# Reshaping a nanobody against a recombinase domain-containing protein

The target was a recombinase domain-containing protein from Hyphomicrobiales, possibly just one domain of it. The site was a largely helical surface with adjoining loop residues.

Target sequence: MIEPRLLHQAASRKVSSERLVTLVAGIKRANPDLTLAQIGAQLEAMYERTPRGGARWAPSSVKSLLDRAEKLRLLDAETL

Starting nanobody: EVQLVESGGGVVQPGGSLRLSCVASRITSLSDVMAWYRQTPGNQRDWLATIIGRSPTTYADSVKGRFTVSRDNAKNTVYLQMNSLRPEDTALYYCRDAIYNYWGQGTLVTVSS

Every structure and binding outcome here was computed rather than measured. Numbering runs sequentially along each chain and follows no antibody scheme.

Initially, the nanobody's CDR1 lay against target Gly26 and Ile27, CDR2 reached Gln42, Ala45 and Met46, and CDR3 gathered around Arg29. Each variant was made from, and compared with, the best design so far, called the reference. All changes were to the nanobody.

## 1. Positions 50 and 101

With leucine in place of Thr50 and tyrosine in place of Asn101, the variant came out behind in the prediction. Thr50 had grazed target Ala30, while Asn101 rested on Arg29 and Leu80. No reliable pose emerged to show which change was responsible.

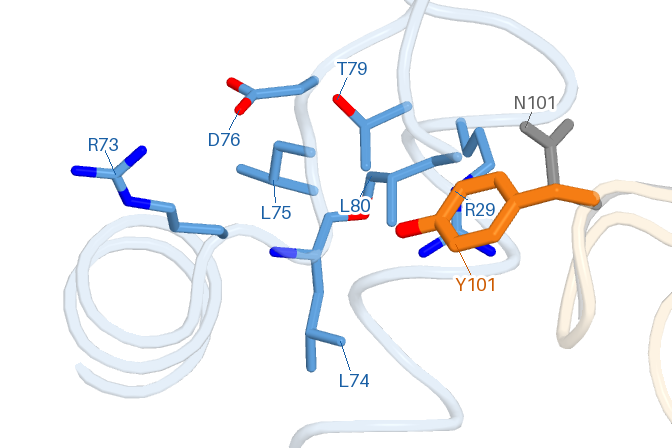
Tyrosine in place of Asn101, overlaid on the reference pose near target Arg29 and Leu80, with the old side chain gray, the new orange and target residues blue. In every panel, a dashed line is a polar contact in that particular model; a bond that most other predictions lack is treated as absent in the text.

## 2. Position 53

Tyrosine in place of Gly53 made the modelled interaction much stronger, and this became the reference. Both residues only brushed target Met46, and nanobody Pro56 lost its packing there, so the contacts did not explain the gain. Replacing a flexible glycine may have steadied CDR2.

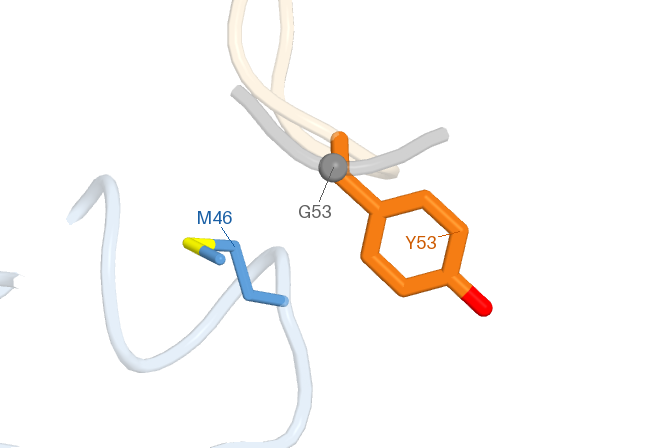
Tyrosine in place of Gly53, beside target Met46.

## 3. Positions 53 and 96

Glutamate in place of Tyr53 and valine in place of Arg96 had a strongly negative predicted effect. Tyr53 had made little contact, but Arg96 had packed against target Arg29 and hydrogen-bonded to its backbone, despite their like charges. Valine's side chain cannot make that bond, a plausible cost, although the variant could not be placed reliably.

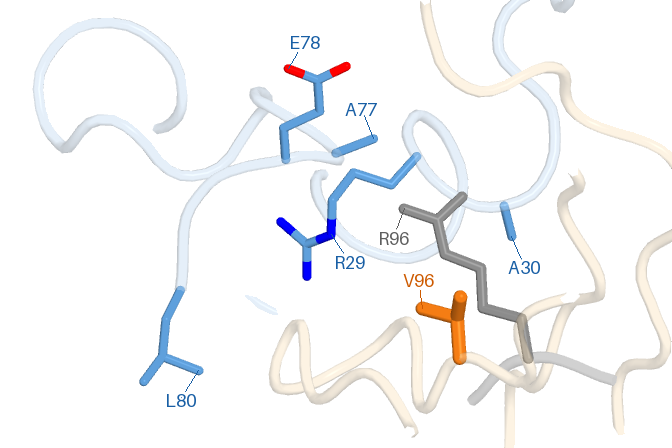
Valine in place of Arg96, near target Arg29 and Ala30.

## 4. Position 54

Proline in place of Arg54 weakened the modelled interaction. This CDR2 arginine had skimmed target Ala45 and Met46, whereas proline skimmed only Met46. Such marginal contacts offered little explanation.

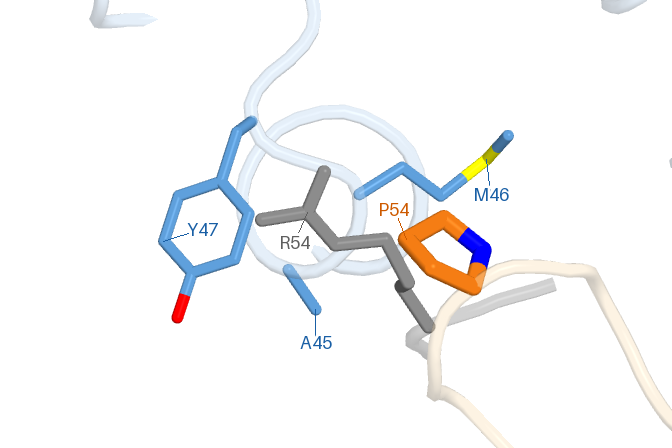
Proline in place of Arg54, near target Ala45, Met46 and Tyr47.

## 5. Positions 50 and 96

A variant with histidine in place of both Thr50 and Arg96 fell far behind in the prediction and had no dependable pose. Thr50 had lightly touched target Ala30 and Asn31. Histidine might have crowded that spot, or lacked Arg96's reach to the backbone of target Arg29.

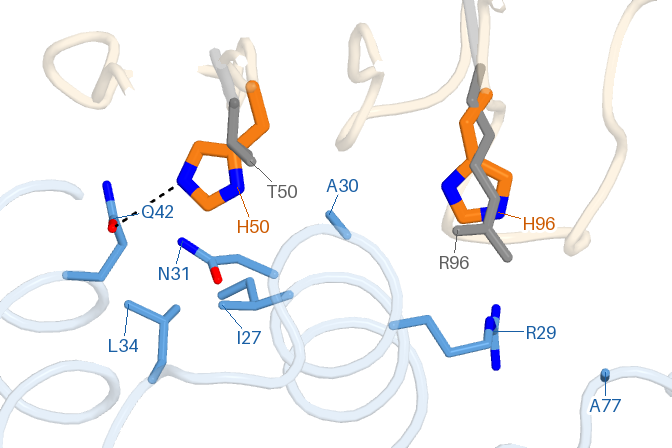
Histidine in place of Thr50 and Arg96, near target Arg29, Ala30 and Asn31.

## 6. Positions 52 and 55

Leucine in place of Ile52 and asparagine in place of Ser55 came out ahead in the prediction, and both were kept. Leucine retained isoleucine's packing against target Ile27, Gln42 and Met46, while asparagine gave up serine's faint contacts. Nanobody Pro56, Thr58 and Asn101 gained packing on target Met46, Gln42 and Thr79, respectively, suggesting that the pair let the interface settle more snugly.

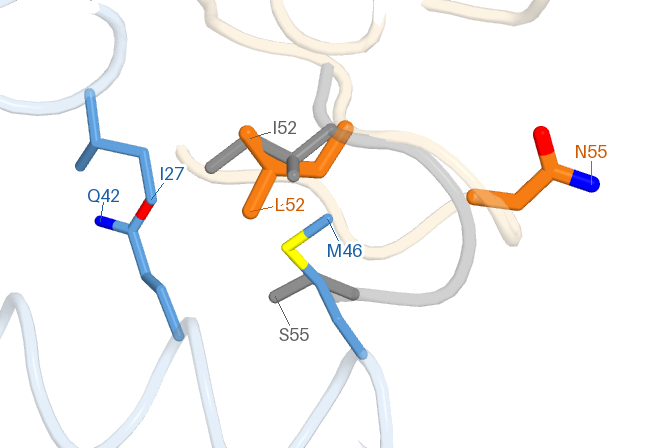
Leucine in place of Ile52 and asparagine in place of Ser55, near target Ile27, Gln42 and Met46, with the old nanobody overlaid on the new pose.

## 7. Positions 53 and 101

With methionine in place of both Tyr53 and Asn101, the predicted effect was negative. Position 53 still just grazed target Met46. Met101 kept the packing against target Arg29 and Thr79 but, lacking asparagine's amide, lost the hydrogen bond to the Thr79 backbone. Nanobody Arg96 also stopped packing against Arg29, and either loss could have contributed.

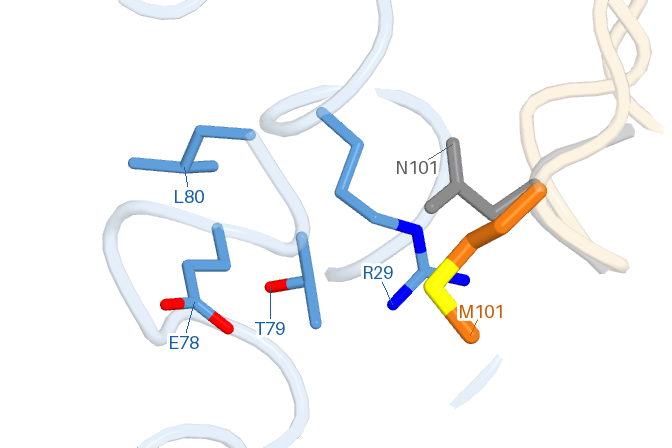
Methionine in place of Asn101, near target Arg29 and Thr79.

## 8. Positions 54 and 100

Proline in place of Arg54, now with arginine in place of Tyr100, strengthened the modelled interaction, and the pair entered the reference. Pro54 packed against target Met46, which arginine had only brushed, while neither residue at 100 made steady contact. Nanobody Thr58 lost its packing on target Gln42, and nanobody Asp32 came near the like-charged target Glu48.

Since proline alone had lost in variant 4, the difference may have come from Arg100 or from the intervening changes at 52 and 55.

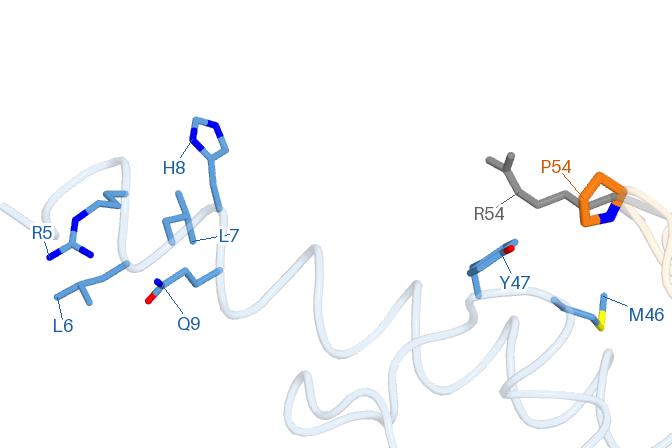
Proline in place of Arg54, with target Met46, Tyr47 and Arg5 through Gln9.

## 9. Positions 56 and 98

Serine in place of Pro56 and glutamine in place of Ala98 left the variant far behind in the prediction, with its pose uncertain. Pro56 had rested on target Ala45 and Met46. Ala98 had nestled against target Gly26 and Ala30, its backbone hydrogen-bonded to Arg29. Lost nonpolar packing at 56 and crowding at 98 were both plausible causes.

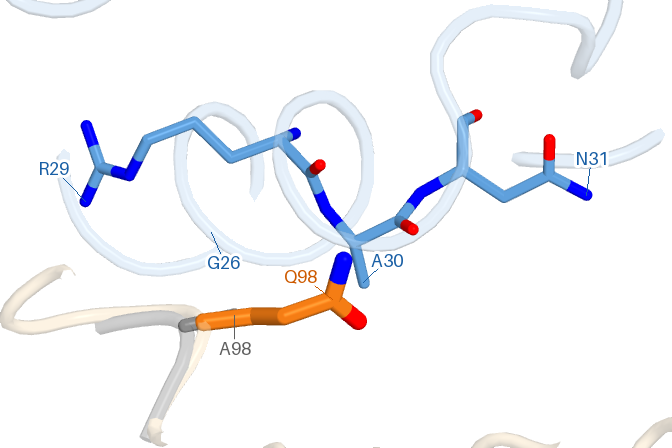
Glutamine in place of Ala98, overlaid on the reference pose near target Gly26, Arg29 and Ala30.

## 10. Positions 96 and 98

For valine in place of Arg96 with glutamine in place of Ala98, the predicted effect was sharply negative, and no trustworthy pose emerged. In the reference, Arg96 bonded to the backbones of both target Arg29 and Thr79. The pair probably sacrificed those bonds while pushing bulk toward target Gly26 and Ala30.

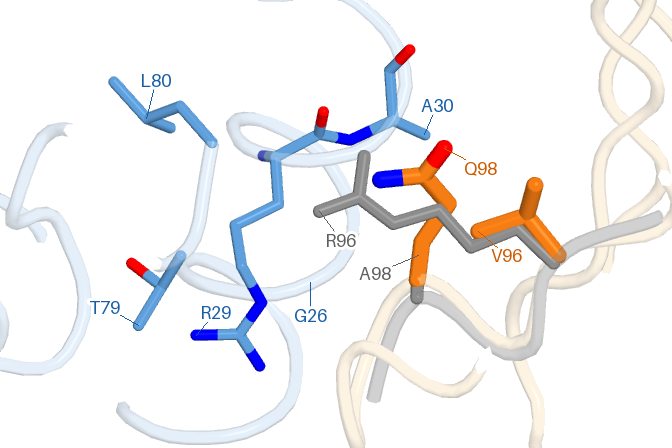
Valine in place of Arg96 and glutamine in place of Ala98, overlaid on the reference pose near target Gly26, Arg29, Ala30 and Thr79.

## 11. Positions 33 and 56

Isoleucine in place of Val33 and tyrosine in place of Pro56 came out about level in the prediction, so the reference stood. Ile33 added target Leu23 to valine's contacts with Gly26 and Ile27, while Tyr56 kept Ala45 but lost Met46. Nanobody Asp32 left target Glu48 for a salt bridge with Arg19. Gains and losses may have cancelled.

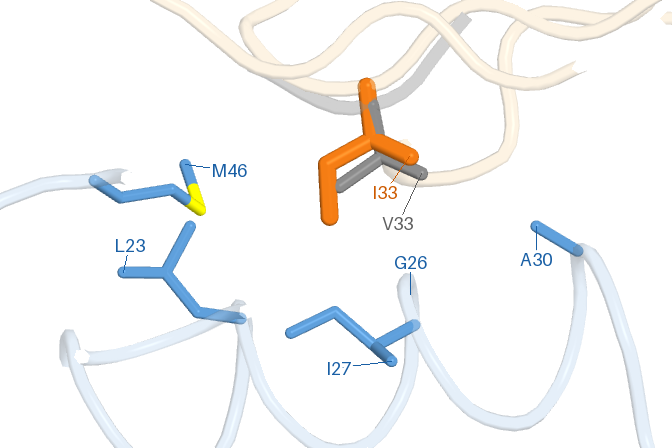
Isoleucine in place of Val33, near target Leu23, Gly26 and Ile27.

## 12. Positions 52 and 96

With isoleucine in place of Leu52 and serine in place of Arg96, the modelled interaction became much weaker and the pose unreliable. Leu52 had lain against target Gln42 and Met46, where isoleucine had fitted earlier. Suspicion therefore fell mainly on serine, probably too short to reproduce arginine's bonds to the target backbone.

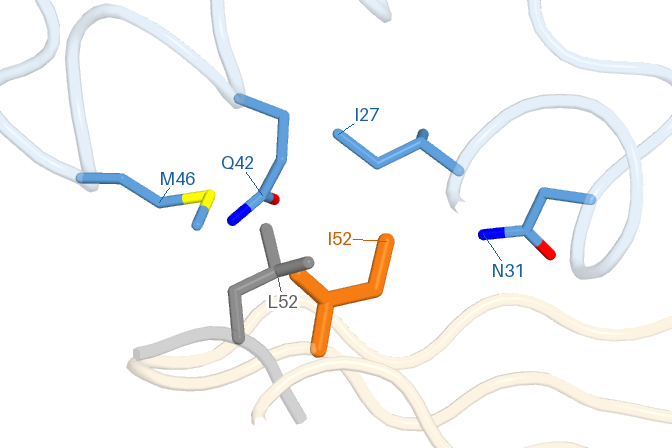
Isoleucine in place of Leu52, near target Ile27, Gln42 and Met46.

## 13. Positions 52 and 53

Tyrosine in place of Leu52 and aspartate in place of Tyr53 had a negative predicted effect. Tyr52 added target Ile27 to leucine's contacts with Gln42 and Met46, Asp53 still grazed Met46, and nanobody Asp32 no longer sat near target Glu48. None of this accounted for the setback.

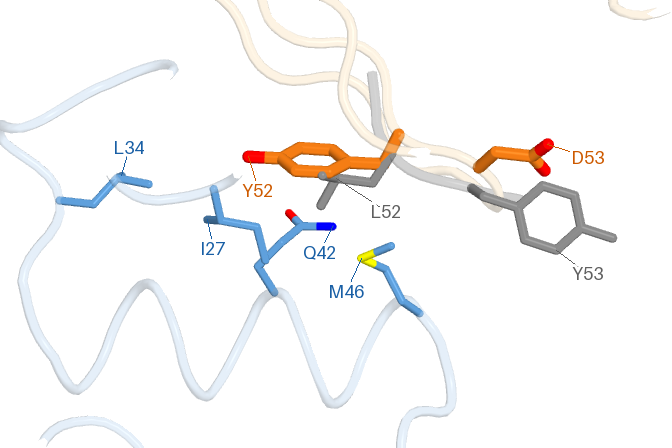
Tyrosine in place of Leu52 and aspartate in place of Tyr53, near target Ile27, Gln42 and Met46.

## 14. Positions 35 and 53

The variant with tyrosine in place of Ala35 and phenylalanine in place of Tyr53 came out far behind in the prediction and could not be positioned with confidence. Ala35 had just reached target Ala30, so a large ring might have collided there. The loss of Tyr53's hydroxyl could also have mattered.

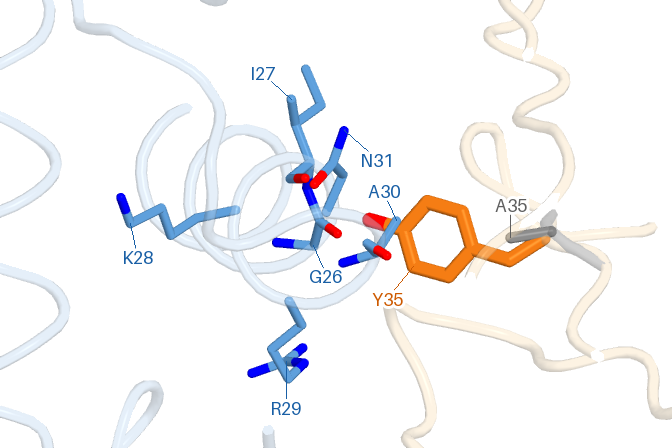
Tyrosine in place of Ala35, overlaid on the reference pose beside target Gly26 through Asn31.

## 15. Position 98

Methionine in place of Ala98 greatly weakened the modelled interaction. It kept alanine's contacts and added packing on target Arg29, but nanobody Val33 lost target Gly26, and framework Tyr37 lost its packing and hydrogen bond to target Ala30.

New contacts from nanobody Trp47 and Thr50 to Ala30, and a salt bridge from Asp32 to target Arg19, did not compensate. The longer side chain apparently shifted how the nanobody sat on the helix.

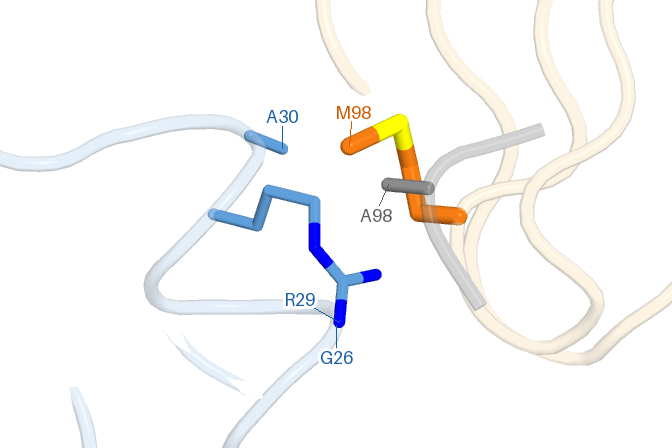
Methionine in place of Ala98, beside target Gly26, Arg29 and Ala30.

## 16. Positions 33 and 52

Leucine in place of Val33 and alanine in place of Leu52 produced a large negative predicted effect. Leu33 still covered target Gly26 and Ile27, but Ala52 lost Gln42, keeping only Met46. Nanobody Asn55 and Pro56 gained packing on target Ala45 and Gln42, respectively, while nanobody Ile99 lost target Thr22. Alanine may have left CDR2 underpacked, though neither change was tested alone.

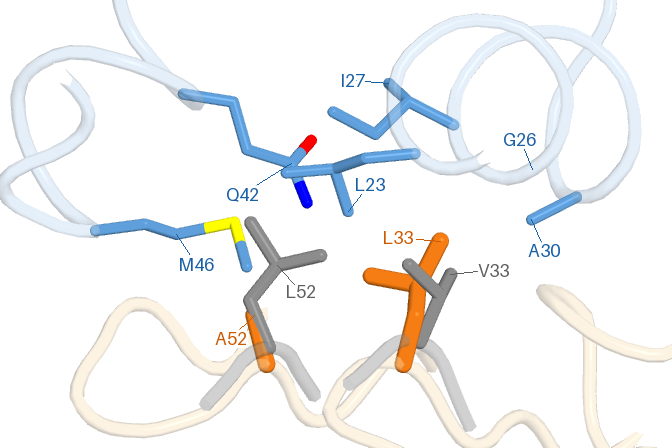
Leucine in place of Val33 and alanine in place of Leu52, near target Gly26, Ile27, Gln42 and Met46.

## The final design and what the target favored

Variant 8 was the overall best, far ahead of the start in the prediction and with a confidently modelled interface. It carried Leu52, Tyr53, Pro54, Asn55 and Arg100.

Final sequence: EVQLVESGGGVVQPGGSLRLSCVASRITSLSDVMAWYRQTPGNQRDWLATILYPNPTTYADSVKGRFTVSRDNAKNTVYLQMNSLRPEDTALYYCRDAIRNYWGQGTLVTVSS

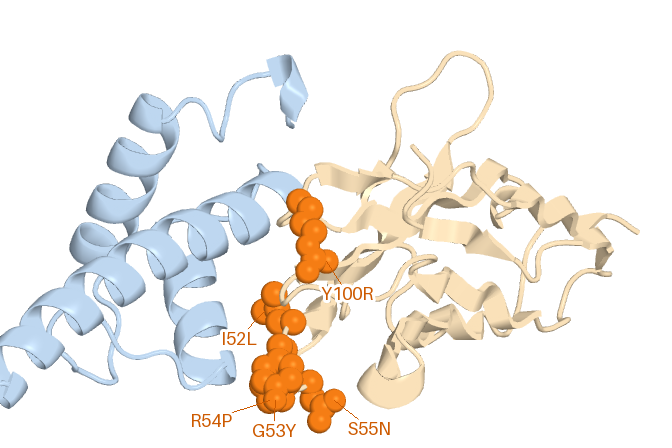
The final complex, with the target pale blue, the nanobody pale orange and side chains that differ from the start as orange spheres.

The predictions favored a CDR3 fitted closely around target Arg29, with a long hydrogen-bond donor at 96, a small residue at 98 and an amide at 101. Of these, only the preference at 98 was tested in isolation. Nanobody Ile99 added a backbone bond to Arg29 and nonpolar packing on target Thr22 and Leu23. Nanobody Val33 covered target Gly26 and Ile27, while framework Tyr37 and Trp47 met target Ala30 and Asn31.

Around target Met46, the predictions favored nonpolar packing from Leu52, Pro56 and, in its final context, Pro54. They strongly preferred tyrosine to glycine at 53, despite its scant contact.

They argued against bulk at 98, even when it added contacts. More tentatively, because these changes came in pairs, they also disfavored replacing Arg96 or Tyr53, enlarging positions 35 or 50, and trimming Leu52 to alanine.